The binder covers a surface of a bacterial YdhG-like domain-containing protein where tyrosine-rich strands meet helices and loops carrying many lysines. The binder is a 67-residue minibinder, and each design mutates the best version so far, called the working design. Every structure and binding outcome here is computed rather than measured.

Target sequence: MNQSNFQIIFNQLRTFLKKHENELIVKTDSEATYYLDSERVFQKNNKPYFFGSVSIKKNYVSYYLMPVYVFPELLDHISPELKKRMQGKSCFNFKTNDEELFEELGELTDQSFERFKKEGMI

Starting binder: NPPPRIEVVVSDLGADFYEVEMELILDGREYYVHFIASREELDAIQAMSKDELVEFALAMYDQQEDN

Predicted structure:
């Protein structure tokens, strides 16, 4: 198990998602994963839109934010430092506590939530 | 020179999206990557040869800076 440091990071990042939980569906809420779906469904397969999650992984804490995959312009104004933590189109990985990056990610999460609401995906 | 070893795990996230995790062992080093893929992106990954998967995993690993 990798570690008290990752648990600290997980707990901080979880708060950014938890802020919106009353308008979303908590699919998983454990010490290692916090996972939010929308109650709205994708018409093609009738499954909920995924909103975001945070999970402790083998080598880092991973933060998934689906709106930035669907609407990549949400990333237009993030710092280069936050962009460097991305893997793929919607995941941010952290091995260390970085309060400035976390604040930025929290703001991105709020913008992402509002964009999904605007588009009818929440 | 042992050959590279790569394992791929796919988890269904719903709404035609998937979590893809890759663990690559290459020249005695371990690389772990994960990302969200659409159905189309997953199909492309599943059609890759082993050599293509290794190159893909290394490229995905290099996208982020490890600070």
């Amino acid at each position: 198990m990798n570690q008290s440091n990752f648990q600290i990071i997980f707990n901080q990042l979880r708060t950014f998602l938890k802020k919106h939980e009353n308008e979303l569906i908590v699919k998983t809420d454990s010490e290692a994963t916090y996972y939010l779906d929308s109650e709205r469904v994708f018409q093609k397969n009738n499954k909920p839109y995924f909103f975001g999650s945070v999970s402790i992984k083998k080598n880092y804490v991973s933060y998934y934010l689906m709106p930035v995959y669907v609407f990549p312009e949400l990333l237009d104004h993030i710092s280069p430092e936050l962009k460097k933590r991305m893997q793929g189109k919607s995941c941010f990985n952290f091995k260390t506590n970085d309060e400035e990056l976390f604040e930025e990610l929290g703001e991105l999460t709020d913008q992402s939530f509002e964009r999904f609401k605007k588009e009818g995906m929440i | 020179n042992p050959p590279p070893r790569i394992e791929v795990v796919v988890s269904d996230l719903g709404a035609d999206f998937y979590e893809v995790e890759m663990e690559l062992i290459l020249d005695g080093r371990e690389y772990y990557v994960h990302f969200i893929a659409s159905r189309e992106e997953l199909d492309a990954i599943q059609a890759m040869s082993k050599d293509e998967l290794v190159e893909f995993a290394l490229a995905m690993y290099d996208q982020q800076e490890d600070n």

## Design 1: D66G

For binding to the target, D66G is predicted to be neutral. The binder cannot be placed reliably with either aspartate or glycine in this C-terminal loop position, so there are no contacts to compare. The starting binder remains the working design.

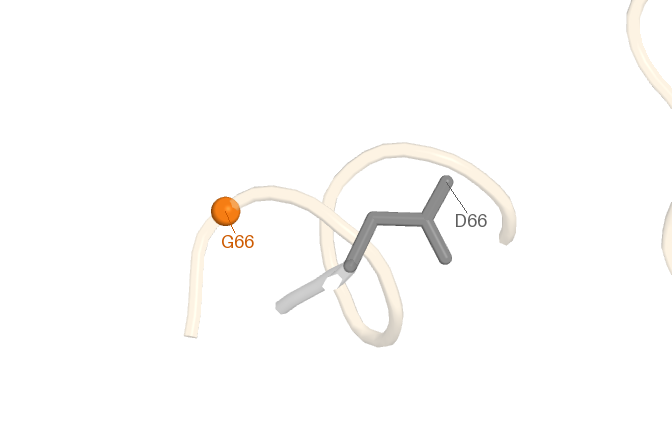
D66G, with the old binder overlaid on the new pose (old side chain gray, new orange; target residues are blue in close-ups, though none is near enough here). These views use one predicted model apiece and draw its polar contacts as dashes; only those that persist from model to model count as bonds in the text.

## Design 2: H34N

H34N, in strand 3, likely makes a far better binder than the working design. With histidine there is no dependable pose. Asparagine hydrogen-bonds to target Y60, S62 and Y64, rests against Y60 and has a backbone hydrogen bond with target Q87. Its compact amide, both donor and acceptor, appears to suit this cluster of hydroxyls. H34N is kept.

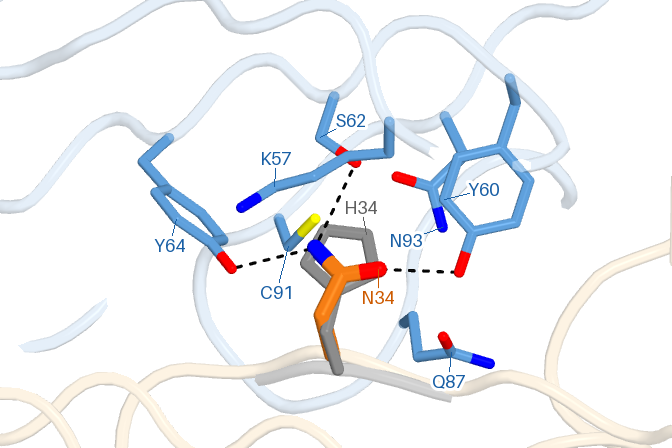
H34N beside target Y60, S62, Y64 and Q87.

## Design 3: I36A

Grafting I36A onto the working design improves its predicted grip on the target. The strand 3 isoleucine touches target F50, Y64 and M66, while alanine reaches only the latter two. Binder D16 loses its hydrogen bond to target N45, but binder F17 now meets target V70, and binder A15 and F35 gain backbone hydrogen bonds to target P48 and Y64, respectively. The smaller side chain may let the binder settle closer. I36A is kept.

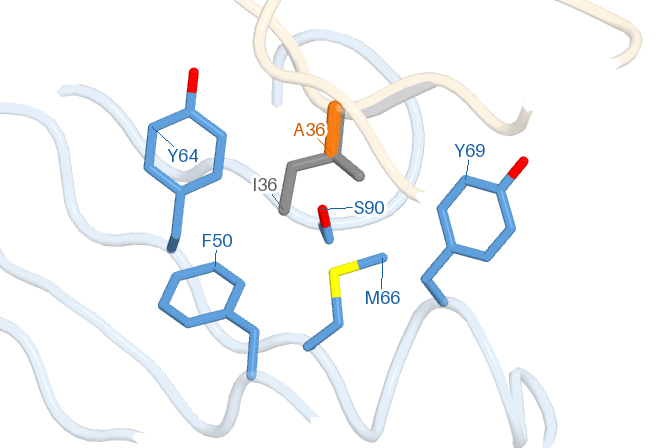
I36A beside target F50, Y64 and M66.

## Design 4: N34S

Applied to the working design, N34S is predicted to strongly disfavor binding. Serine hydrogen-bonds to target Y64 and through the backbone to Y60, but the side-chain bonds to target Y60 and S62 disappear. It is probably too short to span the cluster. N34 stays.

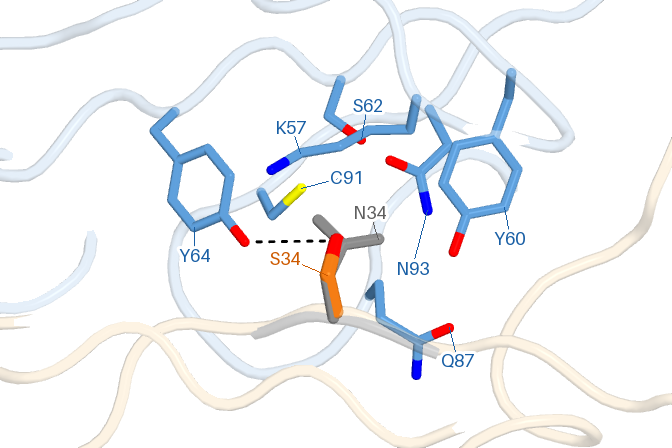
N34S beside target Y60, S62, Y64 and Q87.

## Design 5: Q64V

When Q64V is modeled, the complex is stabilized. This loop residue gives up a hydrogen bond and packing with target N93 to lie against target R85 and Q87, where valine may suit the nonpolar stretches of their side chains. Binder F35 and Q63 also gain contacts with target Q87, while binder N34 trades its bond there for contact with target K57. Q64V is kept.

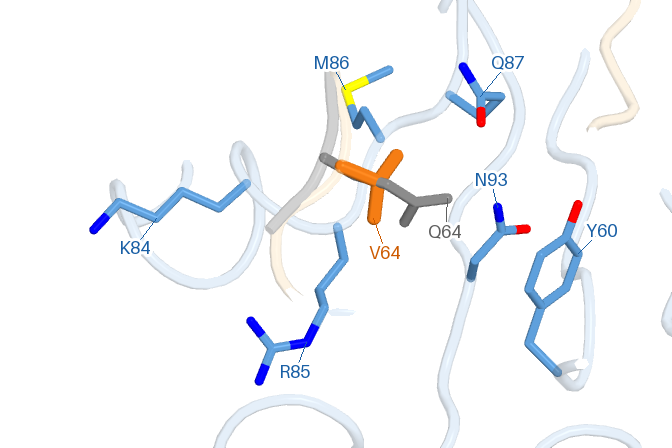
Q64V beside target R85, Q87 and N93.

## Design 6: Q63F

With Q63F, predicted binding gets much worse. The helix 2 glutamine hydrogen-bonds to target Q87 and the backbone of target G88. A phenylalanine ring cannot replace these bonds and finds no lasting contact, which suggests this loop of the target needs a polar partner. Q63 stays.

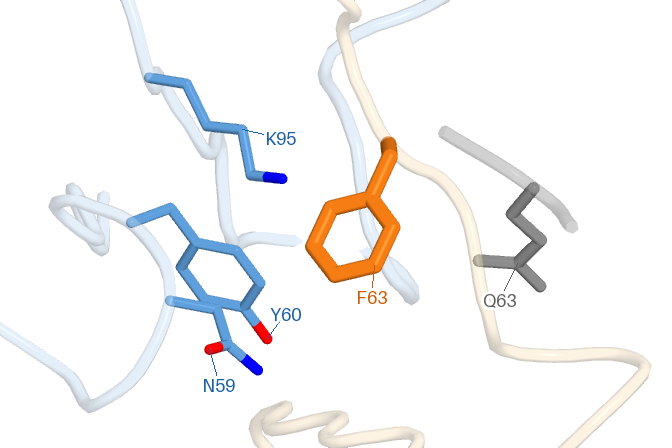
Q63F, with the old binder overlaid on the new pose, and target N59, Y60 and K95.

## Design 7: F35Q/Q63A

For binding, F35Q/Q63A is expected to be highly detrimental. In strand 3, F35 has a backbone hydrogen bond to target Y64 and leans on target Q87, whereas glutamine only grazes them. Alanine at binder position 63 forfeits the bonds to target Q87 and G88. New contacts along the binder's tail evidently do not compensate, and the loss cannot be assigned to either mutation alone. Neither is kept.

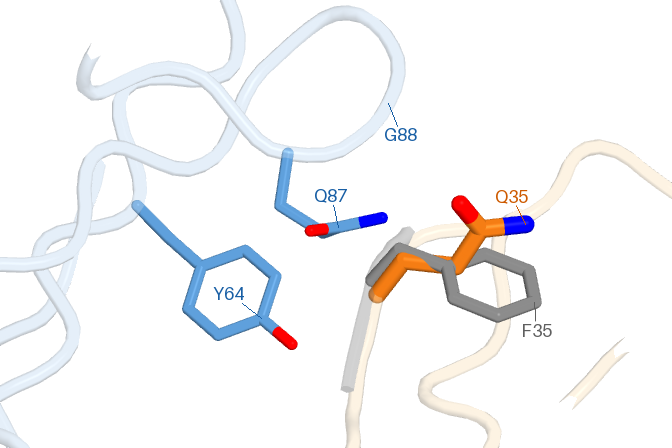
F35Q beside target Y64, Q87 and G88.

## Design 8: F17G

F17G likely gives a far poorer binder than the working design. The strand 2 phenylalanine covers a hydrophobic patch formed by target M66, Y69 and V70, and glycine holds no consistent contact. Uncovering the patch is a plausible cause, and glycine may also weaken the strand. F17 stays.

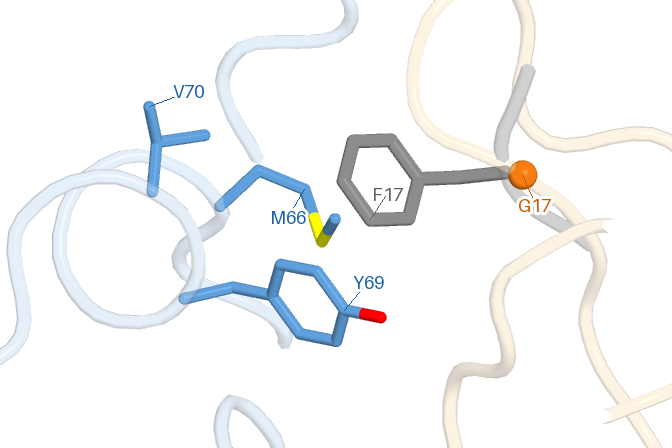
F17G beside target M66, Y69 and V70.

## Design 9: E30Y/Y32M

Adding E30Y/Y32M to strand 3 leaves the modeled grip about the same. Binder Y30 replaces a salt bridge to target K58 with packing, and binder E23 also loses its bridge to that lysine. Binder M32 touches target K57 instead of K58, but preserves the packing and backbone hydrogen bond with target Y60. These positions seem tolerant, though the two effects could offset each other. Neither mutation is kept.

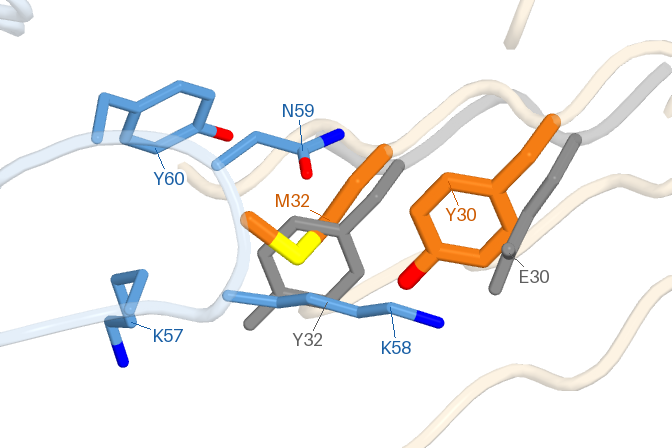
E30Y/Y32M beside target K57, K58 and Y60.

## Design 10: N34S

Applied to the working design, which now carries V64, N34S disfavors predicted binding. Serine again reaches target Y64 but lacks asparagine's side-chain bonds to target Y60 and S62. Binder Y32 also loses its backbone bond to target Y60. The amide seems to matter in both backgrounds, and N34 stays.

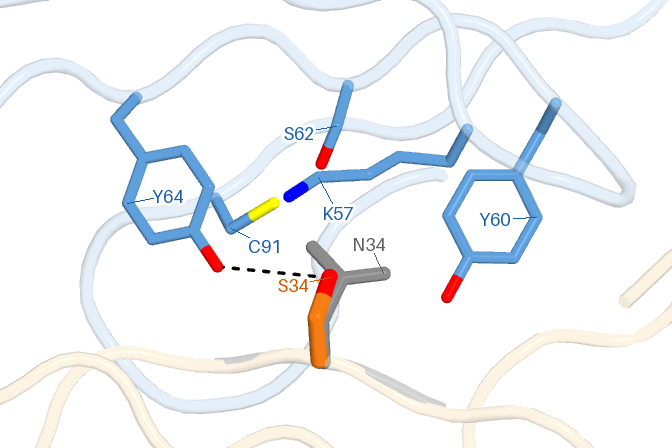
N34S beside target Y60, S62 and Y64.

## Design 11: E65R/D66F

Modeling E65R/D66F in the tail gives a more stable complex. Binder R65 replaces a salt bridge to target K84 with packing on that lysine and backbone hydrogen bonds to target K84 and R85. Binder D66 offers only a backbone bond to target K95, whereas F66 nestles among target Y60, N93, F94 and K95 and makes a backbone bond to R85. The ring plausibly anchors the tail, although this design alone cannot separate the mutations. Both are kept.

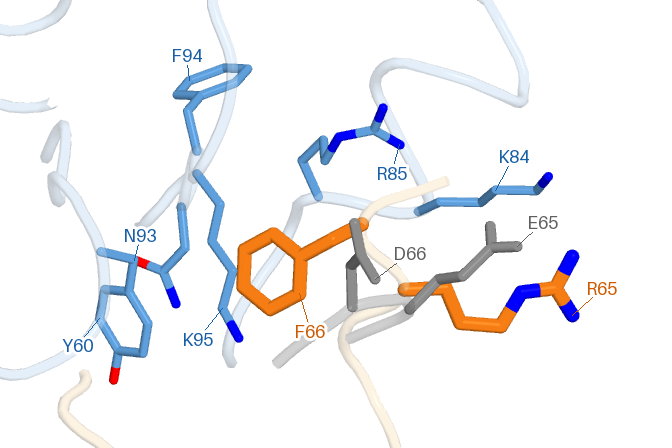
E65R/D66F beside target Y60, K84, R85, N93, F94 and K95.

## Design 12: F66A

With F66A, computed binding gets much worse. Alanine merely brushes target K95 and loses the ring's contacts with target Y60, N93 and F94. Binder V64 and N67 lose contacts too, supporting the idea that a large side chain here holds the tail in place. F66 stays.

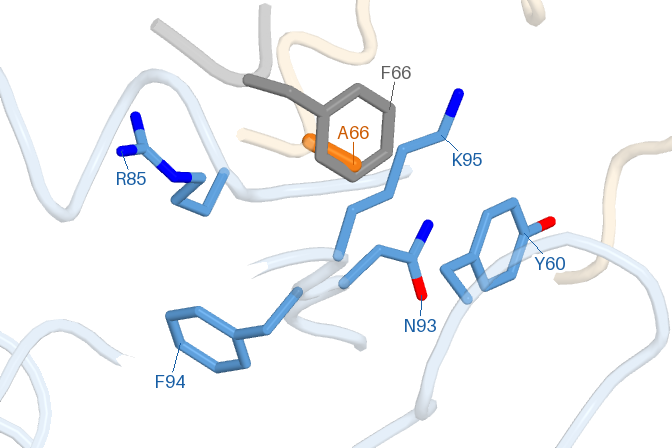
F66A beside target Y60, N93, F94 and K95.

## Design 13: V64E

For binding, V64E is predicted to be very harmful. Valine's packing against target R85 and Q87 gives way to marginal contact with target K84, and binder Q63 and R65 lose hydrogen bonds. Despite the positive charges nearby, the site seems to prefer a compact nonpolar group to either glutamate or glutamine. V64 stays.

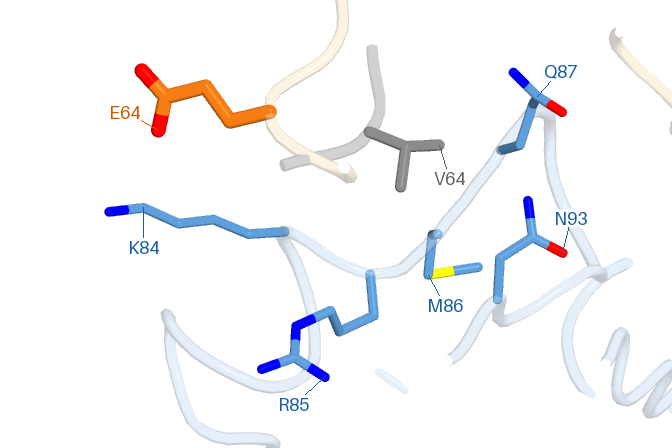
V64E beside target K84, R85 and Q87.

## Design 14: E41K

E41K, in helix 1, likely leaves the binder on par with the working design. Glutamate hydrogen-bonds to target Y69 and forms a salt bridge with target K89. Lysine has no persistent partner, though binder A36 gains contact with target Y69. The contacts do not explain why reversing the charge costs so little. E41 stays.

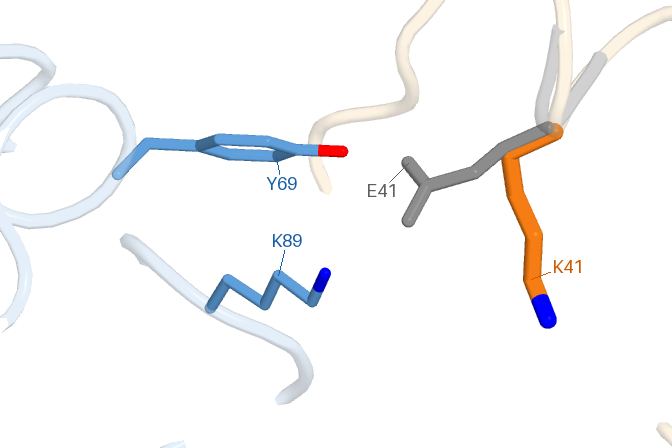
E41K beside target Y69 and K89.

## Design 15: F66M

Grafting F66M onto the working design loosens its predicted grip. Methionine still touches target Y60, N93, F94 and K95, but the backbone bond to target R85 goes, as does that from binder N67 to target K84. A flexible chain may fill this site less well than a rigid ring. F66 stays.

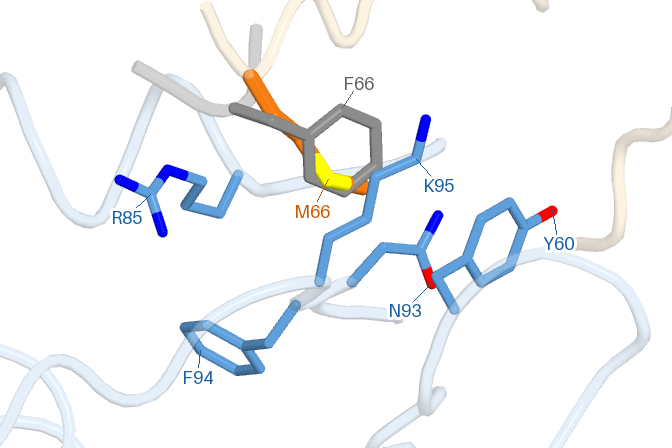
F66M beside target Y60, R85, N93, F94 and K95.

## Design 16: F66D

Applied to the working design, F66D is expected to weaken binding greatly. Aspartate sustains none of the ring's contacts, and binder R65 loses its hold on target K84 and R85. Since this restores the original aspartate while retaining R65, the gain in design 11 appears to depend on phenylalanine. F66 stays.

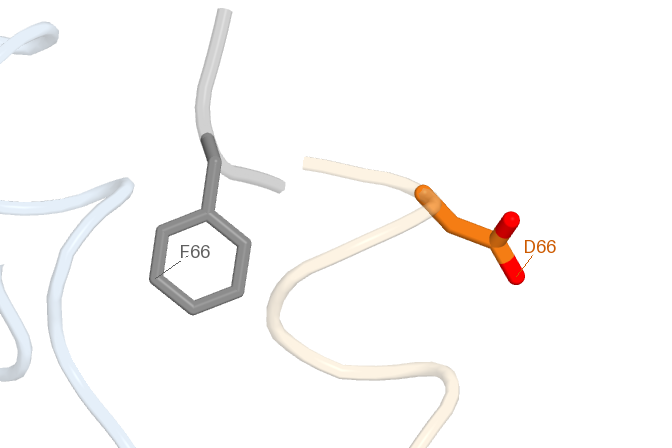
F66D, with the old binder overlaid on the new pose.

## What the target wants

The best overall is design 11, carrying H34N/I36A/Q64V/E65R/D66F. It has a confidently modeled interface and is predicted to bind far better than the start.

Final binder: NPPPRIEVVVSDLGADFYEVEMELILDGREYYVNFAASREELDAIQAMSKDELVEFALAMYDQVRFN

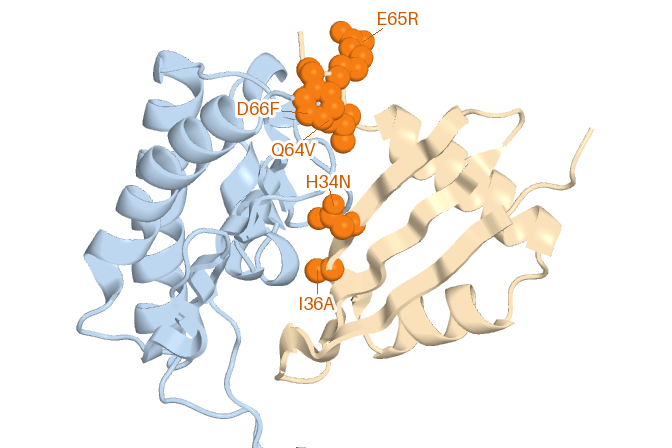
The final complex, with the target pale blue, the binder pale orange and the mutated side chains as orange spheres.

Along the binder's strands, the predictions favor asparagine at 34 to link the hydroxyls of target Y60, S62 and Y64, a small side chain at 36, and phenylalanine at 17 over target M66, Y69 and V70. Toward the C-terminus, they favor glutamine at 63 to bond with target Q87 and G88, a compact nonpolar residue at 64, and an aromatic ring at 66 against target Y60, N93, F94 and K95, where methionine is only a partial substitute.

They argue against histidine or serine at binder position 34, glycine at 17, phenylalanine at 63, glutamate at 64, small or acidic residues at 66, and the F35Q/Q63A pair. The salt bridges from binder E30 and E41 appear dispensable in the variants tried. Despite the target's many lysines, the predictions favor close packing and well-placed hydrogen bonds over simple charge matching.